The target was an HTH crp-type domain-containing protein from a Gemmatimonadota bacterium.

Target sequence: MSRRLRRVDEKVGSLVLLDVNGRVAQLLLDLADEAGSDKITRRLTHHTIAQMIGSSRETVSRTMRELVDRGYIEISRREILIRDRAALEASAGRS

Starting antibody Fv, numbered sequentially along each chain: VH: EVQLVQSGPELKKPGASVKVSCKASGYTFTSKRMNWVRQAPGQGLEWMGWIRTDTGKTTYADDFKGRFVFSLDTSVSTAYLQISSLKAEDTAVYYCERSFLEGNWGQGTLVTVSS VL: DIQVTQSPSSLSASVGDRVTITCITSTDDLSYFNWYQQKPGKVPKLLISGASFLQPGVPSRFSGSGSGTDFTLTISSLQPEDVATYYCLQDNGLLATFGQGTKVEIK

Predicted starting complex, target first:
């Protein structure tokens, strides 16, 4: 199976099995892995994140704020920095 | 039930210091950051900054870098705001607020600075 | 730095009128956006979180909308108890900024 097909299968499984918090965490980890860095510099909006995970912008906005409050991520100048990868992985069901 | 209970009103002279407390209950104190918000008489709300209750890391709005210091005592689930070298323009109500997510505000502490 | 421009600074309307308050931010997205009501001598009350999520116990005549840099609070039918000052808040996870406030009065 190609790397691309396996990645699609994993993303579909995450959306089916996770609540919105887990789906956001999974997306951020996927984007960081694609970038090869815990710093996500791709321009994102809460709207585009909501489209990617099949949720509302309002729910994503609240979820992102919760991740910041817990110290799992940090947002600076439109960059998202993963500060606690282990905790974010746990939220996404990646033990 | 989440509660934030602040210390009582303060009357101070210019040049003095004041320390406002905000005691939290009804949740895990270290799970949410604490904001401080100022409101001068007849004026709007001003965000002063926040403190992470798990690490003690602080962020101050530009106008509040200097004489304003946030601190914690996690053993009693309490956040503090200390203002040094008080000026008359520091007269205001000071609020603590939990994380801006759920609308949990302290009742406010009036600090009056007058000669 | 976040800059938030709230308009109008005050308004006067009749009971039953539709009222709209607007906040425009200097930067777009990844921000959390709230609306607060404050009556004289009272602590601020959260009405709307995350731009449009109505808080429990808040009357349904209040609604919030917007995304990006433009956000609105709407009162569909103004009531006497809605006389208050309203504030928006933009919080980007690092910095937060309140709008200047809108004082709402009954004619």
């Amino acid at each position: 199976m190609s790397r691309r097909l396996r990645r699609v299968d994993e993303k579909v499984g995450s959306l089916v099995l996770l609540d919105v918090n887990g789906r956001v965490a999974q997306l951020l980890l996927d984007l960081a892995d694609e970038a090869g860095s815990d710093k996500i510099t791709r321009r994102l909006t809460h709207h585009t994140i909501a489209q990617m995970i099949g949720s509302s912008r309002e729910t994503v906005s609240r979820t992102m704020r919760e991740l910041v409050d817990r110290g799992y991520i940090e947002i600076s100048r439109r960059e998202i920095l993963i500060r606690d990868r282990a905790a974010l992985e746990a939220s996404a069901g990646r033990s | 039930e989440v509660q934030l209970v602040q210390s009582g009103p303060e009357l101070k002279k210019p040049g003095a210091s004041v320390k406002v407390s905000c005691k939290a209950s009804g949740y895990t104190f270290t799970s949410k950051r604490m904001n401080w918000v100022r409101q001068a008489p007849g004026q709007g709300l001003e965000w002063m900054g926040w403190i992470r209750t798990d690490t003690g890391k602080t962020t101050y709005a530009d106008d509040f870098k200097g004489r304003f210091v946030f601190s914690l005592d996690t053993s009693v689930s309490t956040a503090y705001l200390q203002i040094s070298s008080l000026k008359a323009e520091d007269t205001a109500v000071y609020y603590c607020e939990r994380s801006f997510l759920e609308g949990n505000w302290g009742q406010g502490t009036l600090v009056t600075v007058s000669s | 730095d976040i800059q938030v421009t709230q308009s109008p600074s005050s308004l006067s309307a009749s009971v039953g009128d539709r009222v709209t308050i607007t906040c425009i931010t200097s930067t777009d997205d990844l921000s959390y956006f709230n609306w607060y009501q404050q009556k004289p001598g009272k602590v601020p009350k959260l009405l709307i979180s995350g731009a449009s999520f109505l808080q429990p116990g808040v009357p349904s005549r209040f609604s919030g909308s917007g995304s990006g840099t433009d956000f609105t609070l709407t009162i569909s039918s103004l009531q006497p108890e809605d006389v208050a000052t309203y504030y928006c808040l933009q919080d980007n996870g690092l910095l937060a900024t309140f709008g200047q406030g809108t004082k709402v009065e009954i004619k």

All structures and changes in binding described here were predicted, and none was measured.

## Design 1

Heavy Leu101 to Ala, in CDR-H3, was combined with light Gly50 to Pro and Ala51 to Gly, in CDR-L2. Predicted affinity decreased. Neither this design nor the starting antibody could be placed reliably on the target, so contacts offered no explanation. The starting antibody remained the parent sequence.

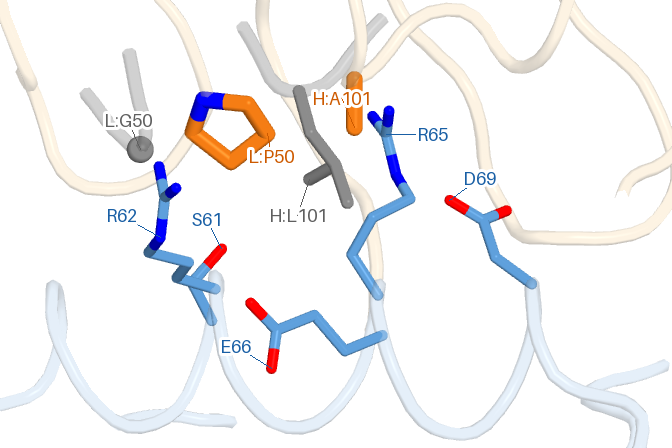
Heavy Leu101 to Ala and light Gly50 to Pro, with old side chains in gray, new ones in orange, and target residues including Arg62, Arg65 and Asp69 in blue. Each close-up shows one of several predicted models, with close polar atoms joined by dashes; the text goes by what most predictions agree on, which may be fewer bonds.

## Design 2

Light Asp91 to Pro and Gly93 to Leu, both in CDR-L3, decreased predicted affinity. The binding orientation stayed uncertain, leaving the cause unknown, and neither replacement was kept.

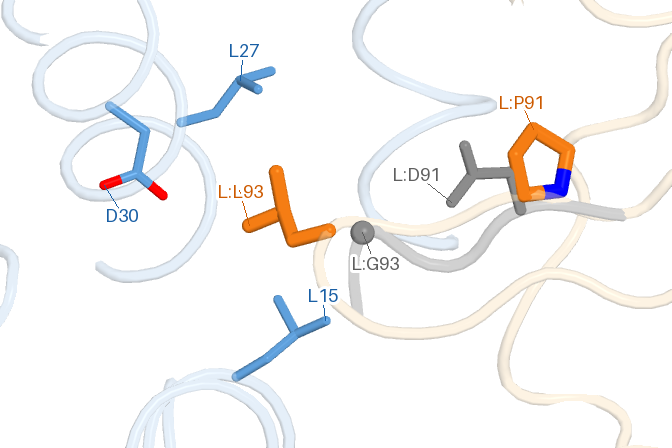
Light Asp91 to Pro and Gly93 to Leu with target Leu15, Leu27 and Asp30, the old binder superposed on the new pose.

## Design 3

Heavy Leu101 to Ile was paired with light Tyr32 to His, in CDR-L1, and predicted affinity decreased. These replacements moved an aliphatic branch and shrank an aromatic ring, but no dependable complex emerged in which to interpret them. Both were dropped.

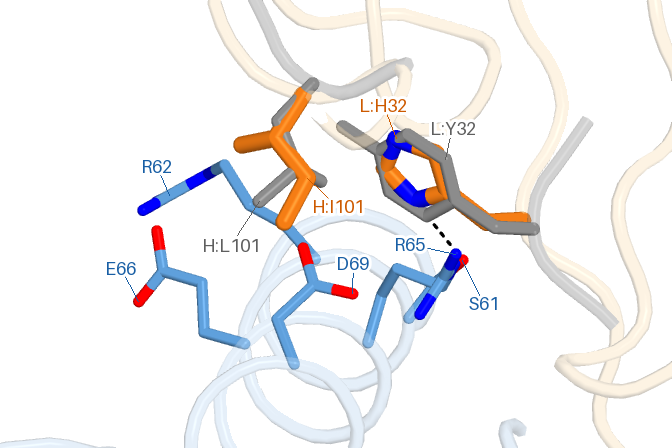
Heavy Leu101 to Ile and light Tyr32 to His, shown with target Ser61, Arg62, Arg65 and Asp69.

## Design 4

With light Leu30 to Ile and Tyr32 to Ala, both in CDR-L1, predicted affinity decreased. The interface was again unresolved, so neither replacement could be tied to a lost contact. The parent sequence was retained.

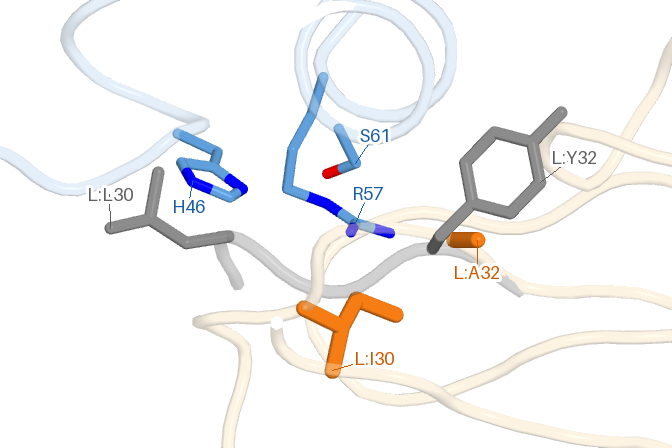
Light Leu30 to Ile and Tyr32 to Ala with target His46, Arg57 and Ser61, the old binder overlaid on the new pose.

## Design 5

Light Ser31 to Thr, in CDR-L1, accompanied light Asn92 to Asp and Gly93 to Tyr, in CDR-L3. Predicted affinity increased, and a well-defined complex appeared.

Light Tyr93 lay against target His46, Met64, Arg65, Val68 and Ile75, hydrogen bonding to His46 and the Ser61 backbone. The light Thr31 backbone also bonded to target His46, while light Asp92 only grazed target Ile75. A large ring with a polar tip plausibly suited this partly hydrophobic surface, although the replacements were not tested separately. All three entered the parent sequence.

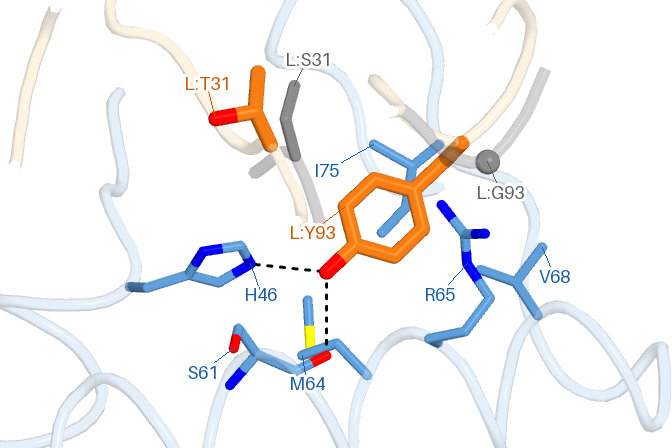
Light Gly93 to Tyr and Ser31 to Thr, shown with target His46, Ser61, Met64, Arg65, Val68 and Ile75.

## Design 6

Light Ala51 to Tyr, in CDR-L2, increased predicted affinity greatly. Alanine had scarcely reached target Arg57, whereas tyrosine rested against the helical residues Arg57, Glu58 and Ser61 and hydrogen bonded to target His46. Elsewhere, heavy Arg52 gained a hydrogen bond to the target Asp69 backbone, and light Asp28 a salt bridge to target Arg43. The ring probably filled vacant space and steadied the wider interface. This design became the parent sequence.

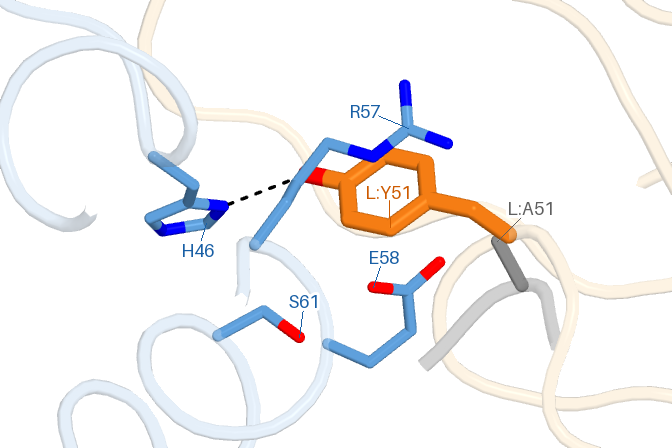
Light Ala51 to Tyr, shown with target His46, Arg57, Glu58 and Ser61.

## Design 7

When light Asp29 to Glu, in CDR-L1, was combined with light Tyr51 to Ala, predicted affinity decreased. Aspartate had formed salt bridges with Arg43 and Arg78 in target loops; the longer glutamate lay against target Arg77 instead, so conserving charge did not conserve the pairing. Light Ala51 gave up the tyrosine's hydrogen bond and most of its contact. Backbone hydrogen bonds from heavy Arg52 to target Val68 and Asp69, and from light Gly66 to target Arg57, also disappeared. Neither replacement was kept.

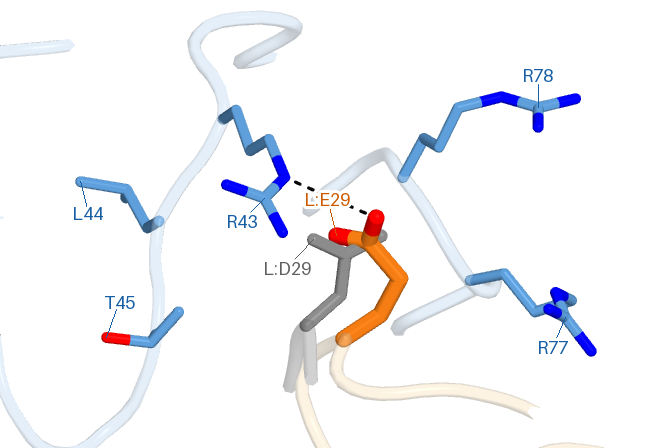
Light Asp29 to Glu, shown with target Arg43, Arg77 and Arg78.

## Design 8

Light Leu30 to Lys produced a large decrease in predicted affinity. Leucine had nestled among target Leu44, Thr45, His46, Ile75 and Ile80, and with lysine the antibody could no longer be positioned reliably. This largely nonpolar site probably favored a compact hydrocarbon over a long, charged side chain. Leucine was retained.

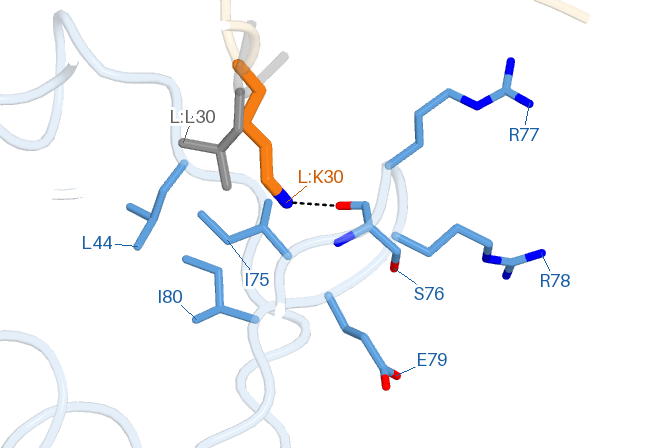
Light Leu30 to Lys, shown with target Leu44, Ile75, Arg78 and Ile80.

## Design 9

Heavy Lys32 to Pro, in CDR-H1, was introduced with light Tyr51 to Ala and Asp92 to Asn. Predicted affinity decreased.

Proline fitted against target Asp69, Arg70 and Gly71, where lysine had only skimmed Asp69, and light Tyr32 gained contact with target Arg62 and Arg65. However, light Ala51 merely brushed target Glu58, and light Asn92 made no lasting contact. Heavy Arg52 lost its backbone hydrogen bonds, and heavy Lys57 its salt bridge to target Glu74. Removal of light Tyr51 probably outweighed the gains, and the parent sequence stood.

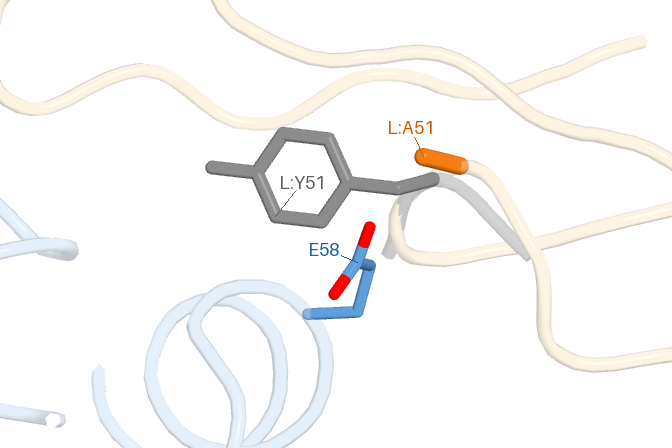
Light Tyr51 to Ala with target Glu58, the old binder superposed on the new pose.

## Design 10

Predicted affinity under light Asp29 to Tyr and Leu30 to Arg decreased. Tyrosine leaned on target Arg43 but could not reproduce the aspartate's salt bridges. Light Arg30, unlike the earlier lysine, was accommodated: it hydrogen bonded to the target Arg42 and Leu44 backbones and still contacted His46, Ile75 and Ile80.

Light Thr31 and Tyr93 gained hydrogen bonds to target Ser61, but the light Asp28 salt bridge and the heavy Arg52 backbone bonds were lost. Making CDR-L1 more positive beside target arginines may have been unfavorable. Both replacements were discarded.

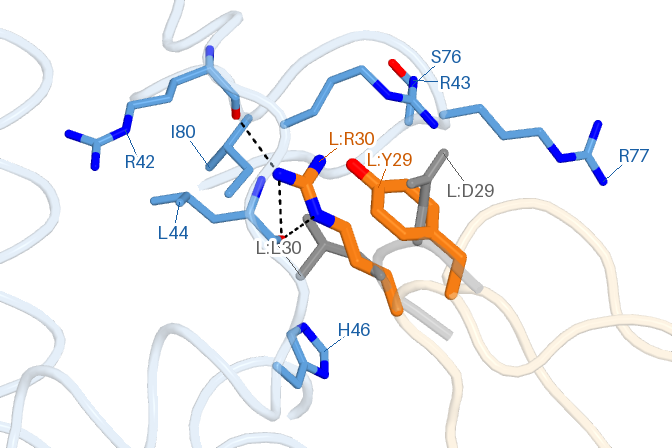
Light Leu30 to Arg and Asp29 to Tyr, shown with target Arg42, Arg43, Leu44, His46 and Ile80.

## Design 11

Light Thr27 to Gln, in CDR-L1, together with light Asp92 to Val, decreased predicted affinity. Threonine's hydrogen bond to target Arg78 gave way to a glancing contact, and valine did not engage the target consistently. Heavy Lys57 also came near the similarly charged target Arg83. The lost bond or this repulsion may have contributed, and the parent sequence was unchanged.

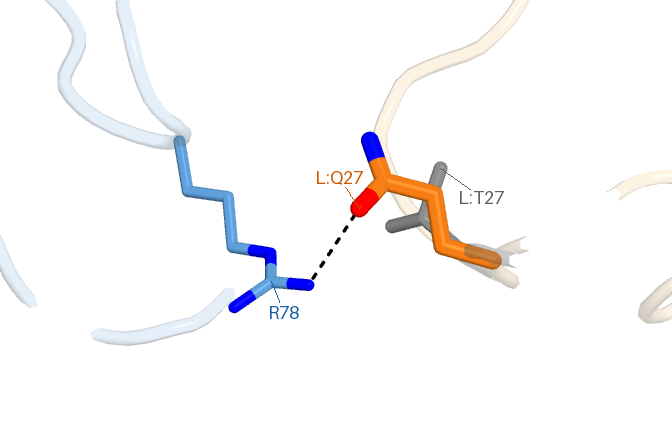
Light Thr27 to Gln, shown with target Arg78.

## Design 12

Heavy Ser99 to Asp, in CDR-H3, was paired with light Tyr93 to Phe. Predicted affinity decreased sharply. Serine had only lightly touched target Arg65 and Asp69; heavy Asp99 formed a backbone hydrogen bond with Arg65 but put a negative charge beside Asp69.

Phenylalanine preserved the ring contacts but, lacking a hydroxyl, lost the hydrogen bond to target His46. Light Tyr51 lost its bond to that histidine too. Repulsion and the missing bonds were both plausible causes, and neither replacement was kept.

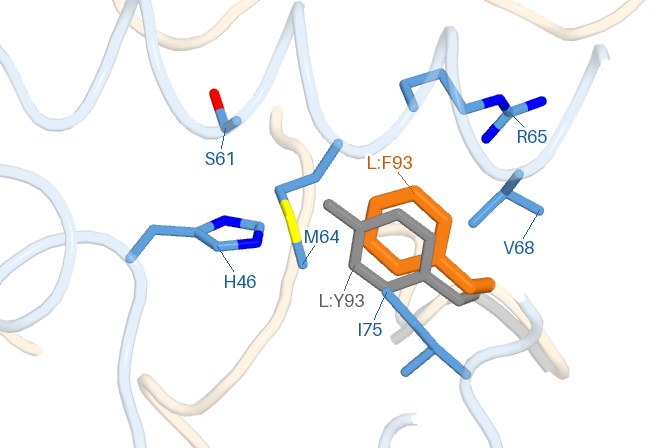
Light Tyr93 to Phe, shown with target His46, Met64, Arg65, Val68 and Ile75.

## Design 13

Heavy Ser31 to Gly, in CDR-H1, was combined with light Asp29 to Glu and Tyr51 to Ala, and predicted affinity decreased steeply. No reliable complex remained. The light replacements repeated design 7, which had retained a defined interface. Heavy Ser31 had made only marginal contact with target Asp69, so contacts did not explain the further loss, although glycine may have loosened the loop. The design was set aside.

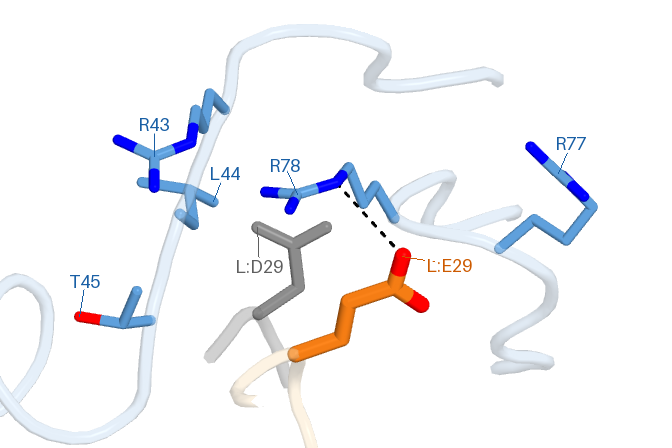
Light Asp29 to Glu, shown with target Arg43, Thr45, Arg77 and Arg78.

## Design 14

Heavy Ser31 to Gly and light Tyr51 to Ala gave a large decrease in predicted affinity. Glycine skimmed target Asp69 and Arg70, while alanine kept only faint contact with target Arg57, and the heavy Arg52 backbone bonds were again lost. A defined complex survived here but not in design 13, suggesting that light Asp29 helped hold the orientation. The parent sequence was kept.

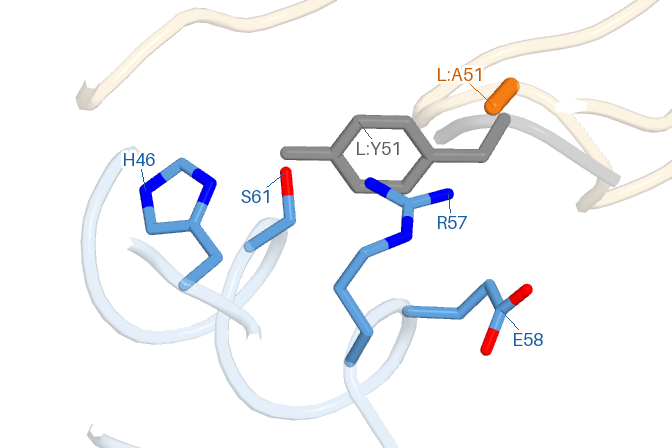
Light Tyr51 to Ala, shown with target His46, Arg57, Glu58 and Ser61.

## Design 15

After light Ser52 to Asp, in CDR-L2, predicted affinity decreased markedly. Serine had sat against target Glu58 and hydrogen bonded to it, whereas aspartate made only slight contact with Arg57 and Glu58. Exchanging a hydroxyl donor for a carboxylate probably repelled the glutamate. The heavy Arg52 backbone bonds and heavy Lys57 salt bridge also vanished, consistent with a wider shift. Serine was retained.

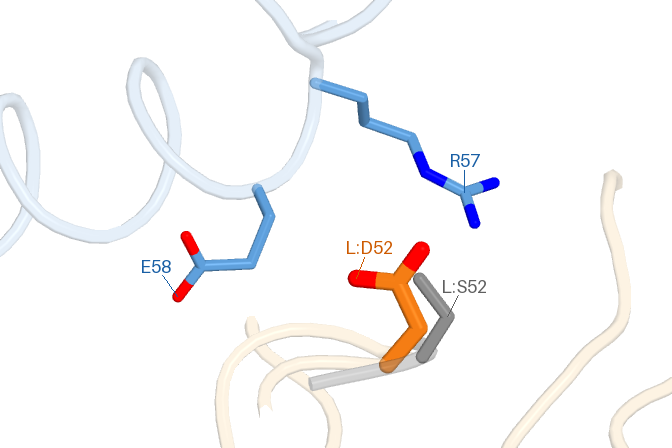
Light Ser52 to Asp, shown with target Arg57 and Glu58.

## Design 16

Light Tyr93 to Ile decreased predicted affinity greatly. Tyrosine had spanned target His46, Met64, Arg65, Val68 and Ile75; with isoleucine, the binding orientation became uncertain. Hydrophobicity alone appeared insufficient, probably because the shorter, branched side chain offered neither a flat ring nor a hydroxyl. Tyrosine stayed in the parent sequence.

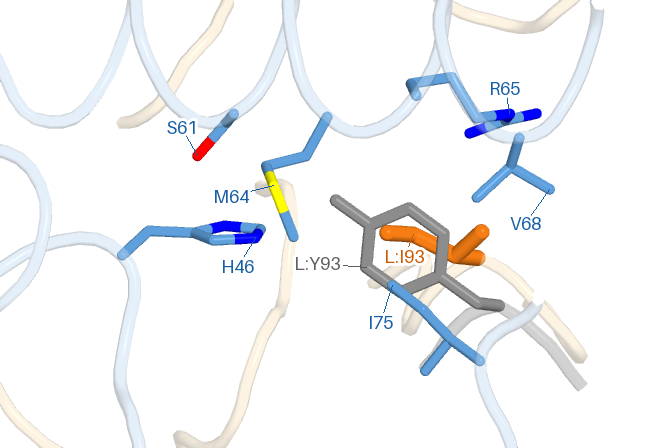
Light Tyr93 to Ile, shown with target His46, Met64, Arg65, Val68 and Ile75.

## Design 17

Heavy Lys32 to Pro was combined with light Gly50 to Phe. Predicted affinity increased greatly. Glycine had hardly touched target Glu58 and Ser61, whereas phenylalanine lay along Ser61, Arg62 and Arg65, where long arginine side chains could offer a surface for its ring. Proline settled against target Asp69.

Heavy Arg33 gained contact with target Arg65, and light Tyr32 hydrogen bonded to that arginine and met target His46, although light Tyr51 lost contact with target Ser61. Fuller coverage of the helix probably explained the gain, but neither replacement was isolated. Both were carried forward.

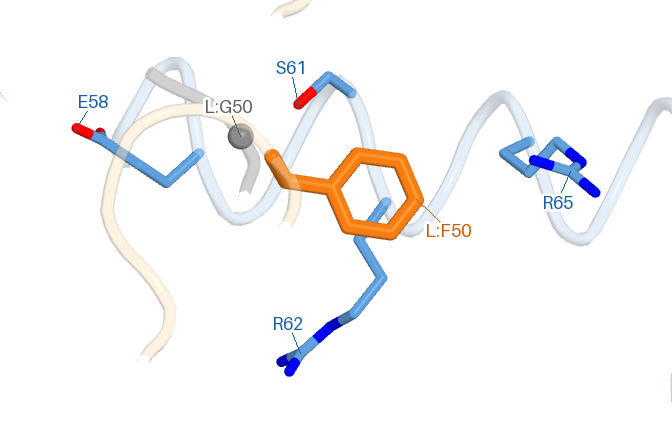
Light Gly50 to Phe, shown with target Glu58, Ser61, Arg62 and Arg65.

## Final sequence

Design 17 was the best overall, with a confidently modelled interface and much higher predicted affinity than the starting antibody. It carried heavy Pro32 and light Thr31, Phe50, Tyr51, Asp92 and Tyr93.

Final sequence: VH: EVQLVQSGPELKKPGASVKVSCKASGYTFTSPRMNWVRQAPGQGLEWMGWIRTDTGKTTYADDFKGRFVFSLDTSVSTAYLQISSLKAEDTAVYYCERSFLEGNWGQGTLVTVSS VL: DIQVTQSPSSLSASVGDRVTITCITSTDDLTYFNWYQQKPGKVPKLLISFYSFLQPGVPSRFSGSGSGTDFTLTISSLQPEDVATYYCLQDDYLLATFGQGTKVEIK

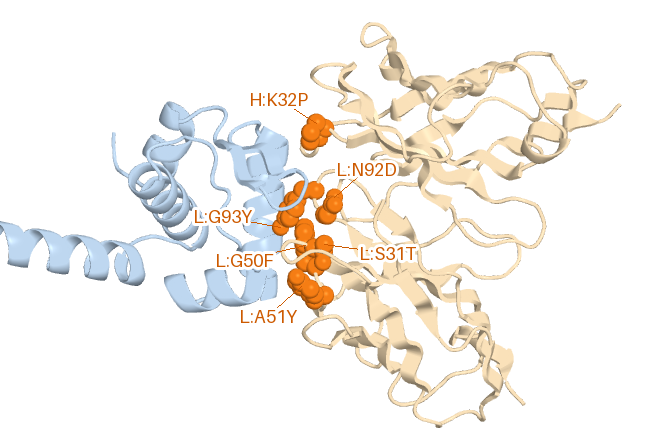
The whole final complex, with the target in pale blue, the binder in pale orange and side chains differing from the start as orange spheres.

## What the predictions favored

The predictions favored aromatic coverage of the target helix from Arg57 to Asp69, with hydrogen bonds to neighboring His46. Light Tyr51 and Tyr93 each supplied both ring and hydroxyl and had the clearest support from single replacements. Light Tyr32, Phe50 and Phe53 extended that coverage. Light Leu30 provided a compact nonpolar side chain for the patch around target Leu44, Met64 and Ile80.

Around this core, the models favored a small hydroxyl at light position 52 for target Glu58, and a short acid at light position 29 for target Arg43. Heavy Arg52 bonded to the target Val68 and Asp69 backbones, heavy Lys57 paired with target Glu74, and heavy Ser31 and Pro32 met target Asp69.

The predictions argued against shrinking light Tyr51 or Tyr93, placing a positive charge at light position 30, or facing target Glu58 with an acid. Less certainly, because the replacements came in combinations, they also disfavored an acid beside target Asp69, removal of the light Tyr93 hydroxyl, and longer side chains at light position 29.